# Designing a nanobody against a tetratricopeptide repeat-containing protein

The target is a tetratricopeptide repeat-containing protein from Lachnospiraceae.

Target sequence: MNIDIPEMLIRAQELQKGGDYTYSRKLYKEFFECNDTHPLRFKALFEVADNYYHAKNYKSAKHGYEDFLEYCSVQEDVTEQESGWIDAYTKLANSRLKMIEQIVDKGKK

Starting nanobody, numbered sequentially along its chain: QVQLQESGGGLVQAGGSLRLSCAASGSTSGIRAMGWYRQAPGKQRELVAAINWIRRIKYANSVKGRFTISRDNAANTVYLQMNSLKPEDTAVYYCNVVHREDGGPAEDYWGQGTQVTVSS

Folding the sequences together gives this model.
């Protein structure tokens, strides 16, 4: 990718790696909300959910992955690169949703 | 908590236009959706238009093609452009914000309402 990575997303990724899932997802959320055509908006939206997942907040993670899938389903005129990002993150989101379903089912007794 | 500041509304002739706005302040990071509902006398409150945080837009069938919702995410402000107004659009219009804190239930916040009156 020849796109300069915004400093905000670099910091969000560093926070996630360091385990600060709350502040990381706030940065990803802010980026998505303020950058409605940037190619990295798909990553940012996915990572909001993934930060909830890593924090083991499975209810919020589930909502976030569903929001991601809904957003992707109505996108039009995306670039070939963006289409590749959408495809990759959609597969991961669906995998995460299956994992969450299994975790929740084990917690029901 | 979320505070809402509504503006716009008033009296307009049929075929005319009005623009409503609603600015949210306070705990805005939890806002999931913003929009408008309306209630005419003796009727139930009905959805007019909403835009959620992932920019998915929903309109009531009765306003499609005439009303346009938009959002300034940086200002947490939502706008409703109402064109080709009809007498049946006469109602009190309420700004609505859906807010959710981490792990909590969604909560609705409502504006005070603004009267829109369309005369023939």
């Amino acid at each position: 990718m020849n796109i300069d990575i915004p400093e905000m997303l670099i910091r969000a990724q560093e926070l996630q790696k360091g385990g600060d899932y709350t502040y990381s997802r706030k940065l990803y959320k802010e980026f998505f909300e303020c950058n409605d055509t940037h190619p990295l908006r798909f990553k940012a939206l996915f990572e909001v959910a993934d930060n909830y997942y890593h924090a083991k907040n499975y209810k919020s993670a589930k909502h976030g992955y569903e929001d991601f899938l809904e957003y992707c389903s109505v996108q039009e005129d995306v670039t070939e690169q963006e289409s590749g990002w959408i495809d990759a993150y959609t597969k991961l989101a669906n995998s995460r949703l299956k994992m969450i379903e299994q975790i929740v089912d084990k917690g029901k007794k | 908590q979320v505070q809402l500041q509504e503006s716009g509304g008033g009296l307009v002739q049929a075929g005319g236009s009005l623009r409503l706005s609603c600015a949210a302040s306070g705990s805005t990071s939890g806002i999931r959706a913003m929009g408008w509902y309306r209630q005419a006398p003796g009727k139930q409150r009905e959805l007019v238009a909403a835009i959620n945080w992932i920019r998915r837009i929903k309109y009531a069938n009765s306003v499609k093609g005439r009303f346009t919702i938009s959002r300034d995410n940086a200002a947490n402000t939502v706008y409703l452009q109402m064109n080709s107004l009809k007498p049946e659009d006469t109602a009190v219009y309420y700004c609505n914000v859906v807010h959710r804190e981490d792990g909590g239930p969604a909560e609705d916040y409502w504006g005070q309402g603004t009267q829109v009156t369309v005369s023939s």

All structures and binding effects here are computed predictions, not experimental measurements.

## Trial 1: I31D and R55Y

The binder's I31 (CDR1) grazes target K29, while its R55 (CDR2) hydrogen-bonds to the target backbone at F32 and E33 and rests against D36. Do I31D and R55Y give better predicted affinity than the starting design has?

No, poorer affinity. The variant has no reliable pose. Tyrosine may be unable to replace arginine's backbone bonds, though either mutation could be responsible.

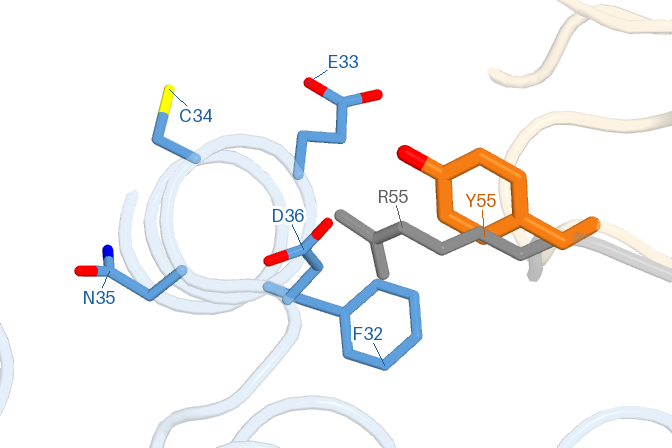
R55Y near target F32, E33 and D36, with the old side chain gray, the new one orange and target residues blue. Only one of the repeated predictions is pictured each time, with dashes for its possible hydrogen bonds; some don't hold up in repeat predictions, and the text doesn't count them.

## Trial 2: S29D and P105E

The backbone of binder S29 (CDR1) hydrogen-bonds to target K29, and P105 (CDR3) has no lasting contact. Is predicted binding improved by S29D and P105E?

It appears so, and this becomes the current lead. D29 forms salt bridges with target R25 and K29, and E105 with target K59. Binder R100 also settles against target H63, while binder R32 loses its bridge to D67. Matching acids to basic target residues probably explains the gain.

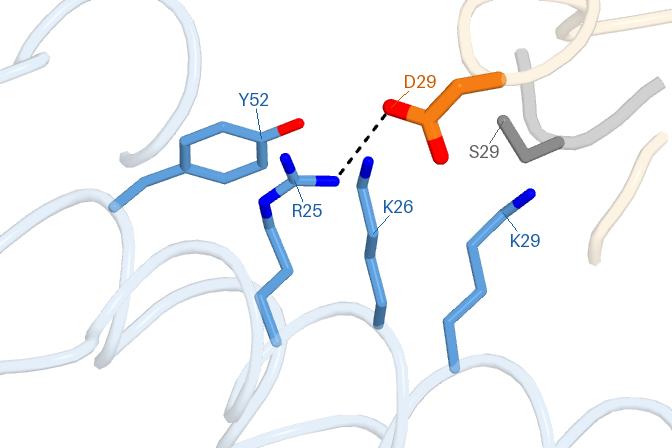
S29D near target R25 and K29.

## Trial 3: D29S and R55G

Binder D29 pairs with target R25 and K29, and R55 holds the target backbone at F32 and E33. Is the D29S, R55G variant predicted to outperform the current lead?

No, it underperforms badly, with no dependable pose. Serine gives up a charge and glycine a whole side chain, plausibly loosening CDR1 and CDR2 together.

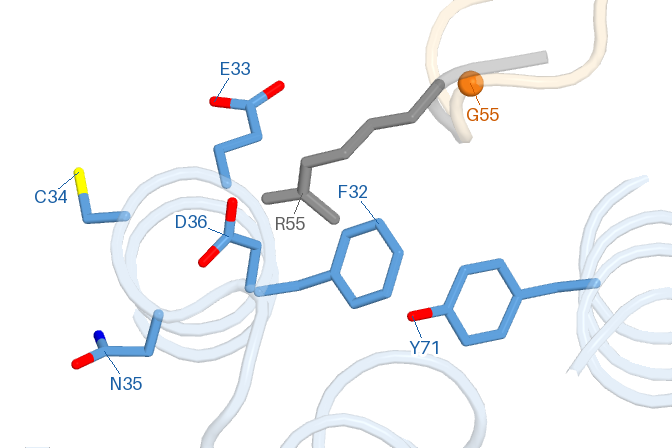
R55G near target F32, E33 and D36.

## Trial 4: D29S and W53R

Binder W53 (CDR2) lies against target K29, F32, L45 and D67, and hydrogen-bonds to D67. Might W53R, together with removing D29's salt bridges through D29S, make a weaker binder?

Yes, a much weaker one is predicted, and no convincing pose emerges. Arginine is probably a poor substitute for a broad ring on this partly hydrophobic surface, although D29S may contribute.

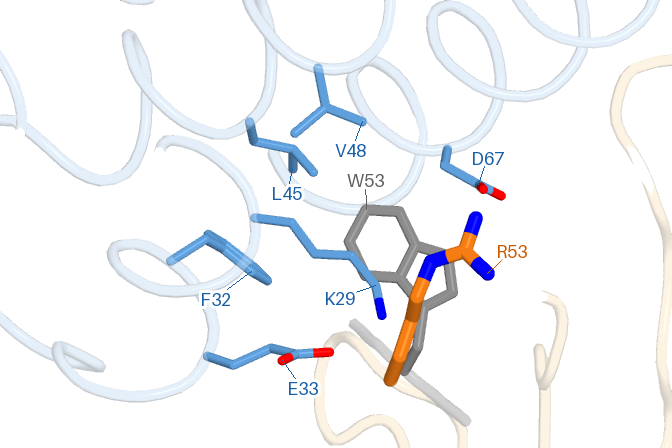
W53R, laid onto the earlier design's pose, near target K29, F32, L45 and D67.

## Trial 5: W53T and G104V

Binder W53 covers target F32 and L45, and the backbone of G104 (CDR3) hydrogen-bonds to target K59. Do W53T and G104V give better predicted affinity than the current lead has?

No, far poorer affinity, and the binder cannot be placed reliably. Threonine is likely too small to cover tryptophan's patch, and valine may restrict the loop.

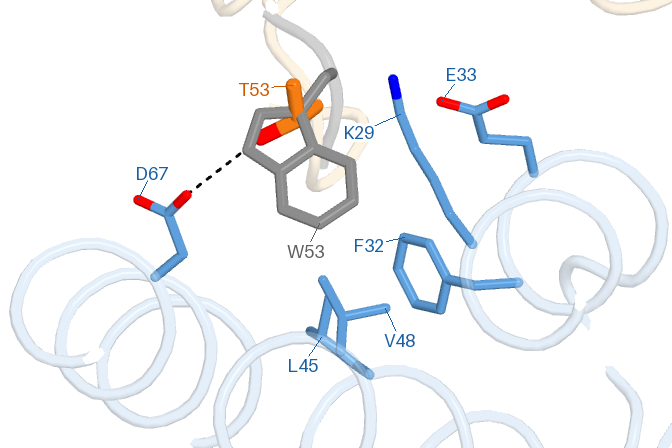
W53T near target F32, L45, V48 and D67.

## Trial 6: D29S and D102G

Binder D102 (CDR3) hydrogen-bonds to and leans on target Y52, while D29 pairs with target R25 and K29. Is predicted binding improved by D29S and D102G?

It appears not; binding worsens sharply, leaving no trustworthy pose. Both mutations remove acids near a basic part of the target, which may explain the drop.

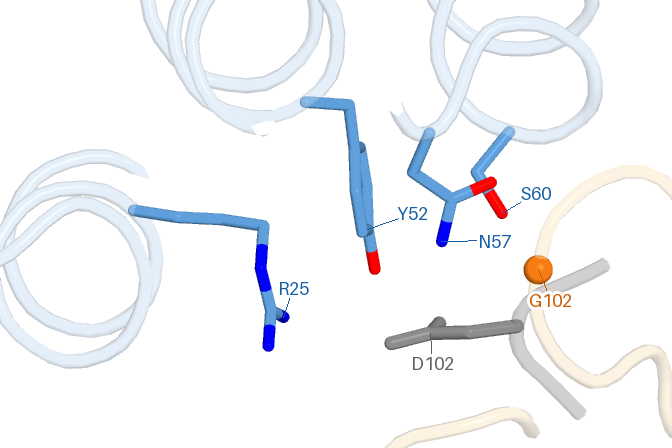
D102G, laid onto the earlier design's pose, near target R25 and Y52.

## Trial 7: R100K and G103A

In the binder's CDR3, R100 rests on target H63 and the G103 backbone hydrogen-bonds to target S60. Does the R100K, G103A variant outperform the current lead in predicted binding?

No, it underperforms. Neither new residue keeps a stable contact. Binder E105 loses its bridge to target K59, and D29 trades its bridge to target K29 for a backbone hydrogen bond. Even these conservative changes seem to unsettle CDR3.

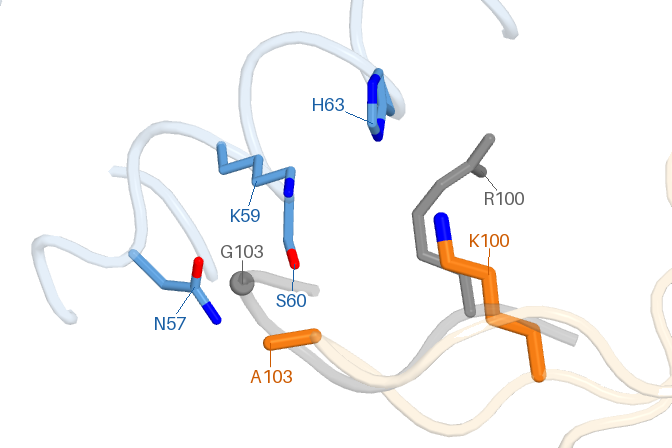
G103A and R100K near target K59, S60 and H63.

## Trial 8: G103L and G104N

Binder G103 and G104 make backbone hydrogen bonds to target S60 and K59, respectively. Might G103L and G104N weaken binding?

Yes, a weaker binder is predicted. L103 touches target N57, N104 finds no steady partner, and binder D102 stops packing against target Y52, bonding to S60 through its backbone. The glycines probably let the loop lie close to the target.

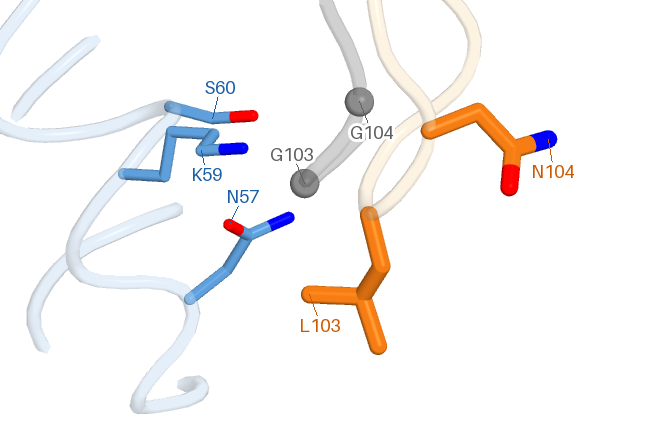
G103L and G104N near target N57, K59 and S60.

## Trial 9: N52S and A106D

Neither binder N52 (CDR2) nor A106 (CDR3) touches the target consistently. Do N52S and A106D give better predicted affinity than the current lead has?

Yes, better affinity, so both are carried forward. Neither new residue makes a steady contact either. Binder R32 regains its bridge to target D67, while D29 loses its bridge to target K29. These contacts do not clearly explain the gain.

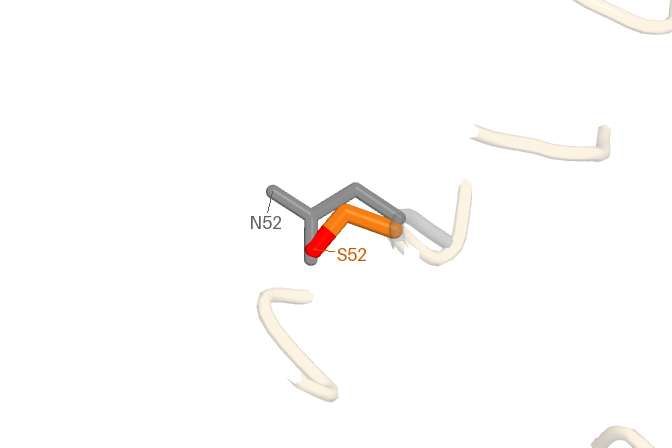
N52S, with no target residue close enough to be drawn.

## Trial 10: I54L and G104L

Binder I54 (CDR2) nestles among target F32, L45, D67, E70 and Y71, while G104 now only brushes target K59. Is predicted binding improved by I54L and G104L?

It appears not; binding worsens. L54 no longer reaches E70 or Y71, and L104 has no stable contact. The W53 hydrogen bond to target D67 and the E105 bridge to K59 also disappear. Isoleucine's branching may fit better, or leucine at 104 may displace CDR3.

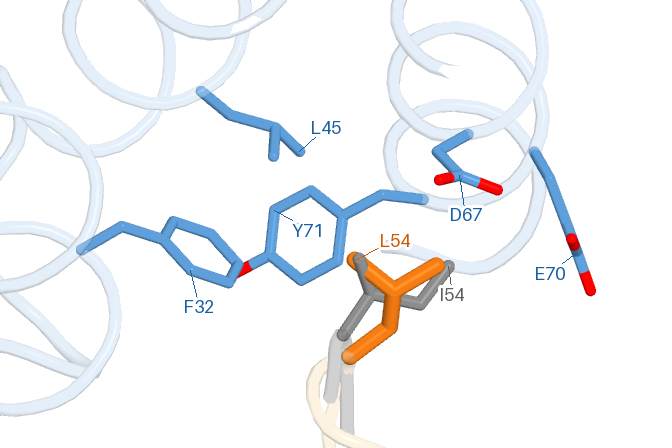
I54L near target F32, L45, D67, E70 and Y71.

## Trial 11: W53L and I54G

Together, binder W53 and I54 cover target F32, L45, V48 and Y71. Is the W53L, I54G variant predicted to outperform the current lead?

No, it falls far behind and has no credible pose. Shrinking both residues likely strips away the hydrophobic core of the interface, along with tryptophan's hydrogen bond to target D67.

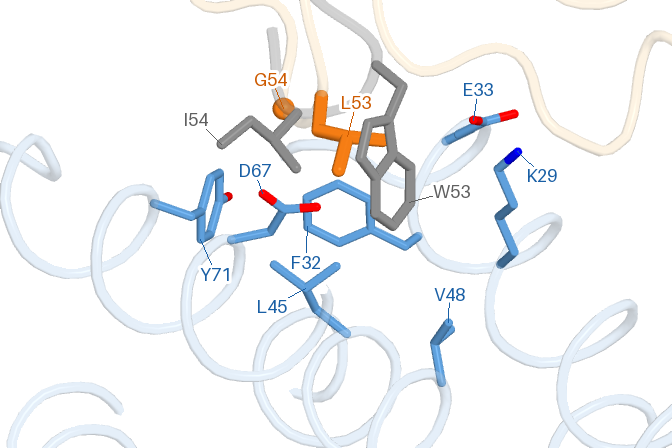
W53L and I54G near target F32, L45, V48 and Y71.

## Trial 12: R56F and R100K

Binder R56 (CDR2) forms a salt bridge with target E70, and R100 rests on target H63. Might R56F and R100K make a weaker binder?

Yes, predicted binding is much weaker. F56 contacts target E70, Y71 and V74, and K100 hydrogen-bonds to S60 and H63. However, binder W53 and G103 lose their hydrogen bonds, and D102 its packing on target Y52. The new contacts seem to come at the expense of established ones.

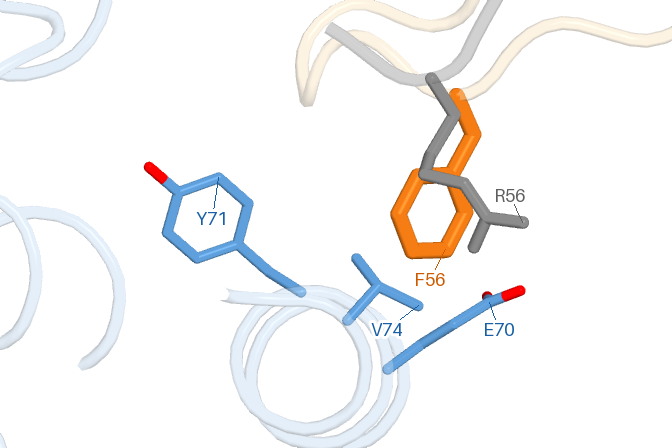
R56F near target E70, Y71 and V74.

## Trial 13: R32Q and R56I

Binder R32 (CDR1) and R56 form salt bridges with target D67 and E70, respectively. Do R32Q and R56I give better predicted affinity than the current lead has?

Yes, better affinity, making this the current lead. Q32 only skims D67, I56 sits against target E70 and V74, and binder R55 loses its bond to the E33 backbone. Compact hydrophobic packing may be worth more here than the salt bridges, though neither mutation is tested alone.

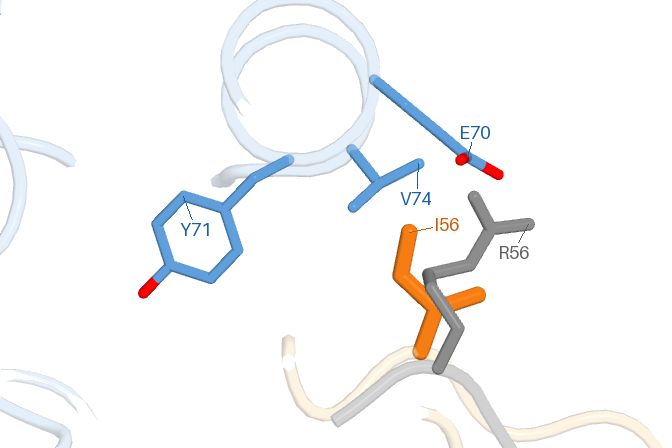
R56I near target E70, Y71 and V74.

## Trial 14: R55G and R100L

Binder R55 bonds to the target backbone at F32 and touches D36, while R100 lies on target H63. Is predicted binding improved by R55G and R100L?

It appears not; binding worsens greatly. G55 has no lasting contact. L100 lies against target Y52 and S60, and binder D102 loses both Y52 and its salt bridge to target R25. Leucine may crowd D102 out just as CDR2 loses an anchor.

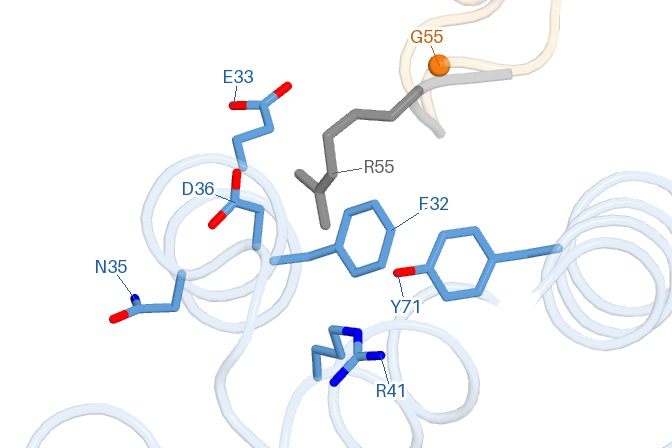
R55G near target F32, D36 and R41.

## Trial 15: R100E and D102E

Binder R100 touches target H63, and D102 engages target R25 and Y52. Does the R100E, D102E variant outperform the current lead in predicted binding?

No, it underperforms by a wide margin. E100 merely grazes target Y52 and S60, E102 has no steady partner, and binder G103 loses its bond to S60. Position 102 may need aspartate's shorter reach, or the charge reversal at 100 may shift the loop.

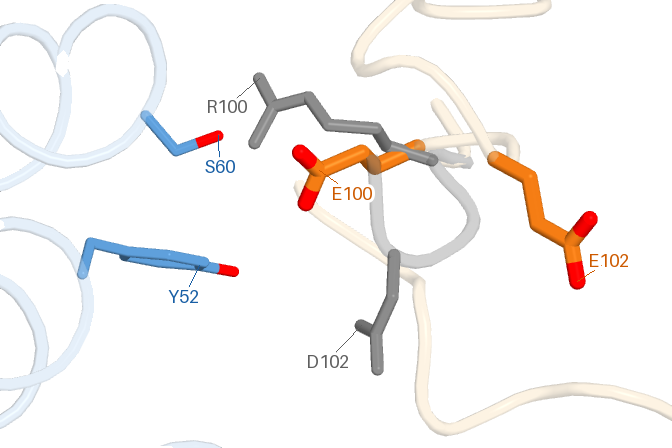
D102E and R100E near target Y52 and S60, with the old binder laid onto the new pose.

## Trial 16: R55N and G104A

Binder R55 reaches target F32 and D36, while G104 brushes target K59. Might R55N and G104A weaken binding?

Yes, weaker binding is predicted. A104 still brushes K59, but N55 makes no stable contact. Asparagine is probably too short to stand in for arginine.

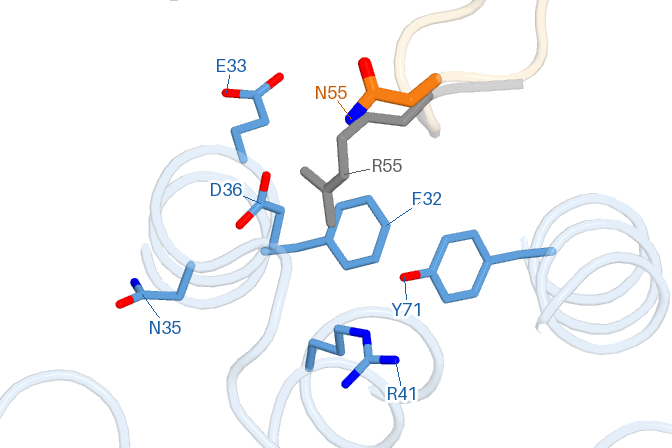
R55N near target F32 and D36.

## The final design

The best design overall comes from trial 13 and carries S29D, R32Q, N52S, R56I, P105E and A106D. It is predicted to bind far better than the starting design, with moderate confidence in its interface.

Final sequence: QVQLQESGGGLVQAGGSLRLSCAASGSTDGIQAMGWYRQAPGKQRELVAAISWIRIIKYANSVKGRFTISRDNAANTVYLQMNSLKPEDTAVYYCNVVHREDGGEDEDYWGQGTQVTVSS

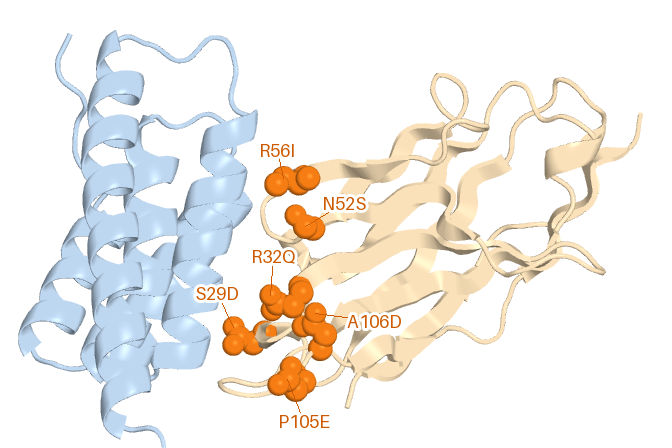
The final complex, with the target pale blue, the binder pale orange and side chains that differ from the start as orange spheres.

## What this target wants

Because mutations come in pairs, the preferences at single positions are inferences.

The predictions favor a hydrophobic CDR2 core: W53 and I54 over target F32 and L45, with tryptophan also hydrogen-bonding to D67, and a compact I56 against target E70 and V74. Beside them, the long R55 reaches the target backbone at F32, and framework N73 bonds to the backbone at E33.

They also favor acids facing the target's basic residues: binder D29 toward R25 and K29, D102 toward R25 and neighboring Y52, and E105 toward K59. CDR3 fares best with R100 against target H63 and glycines at 103 and 104.

The predictions argue against shrinking binder W53 or I54, replacing R55, R100 or D102, removing the charge at 29, or adding bulk to those glycines. Salt bridges from binder positions 32 and 56 appear dispensable.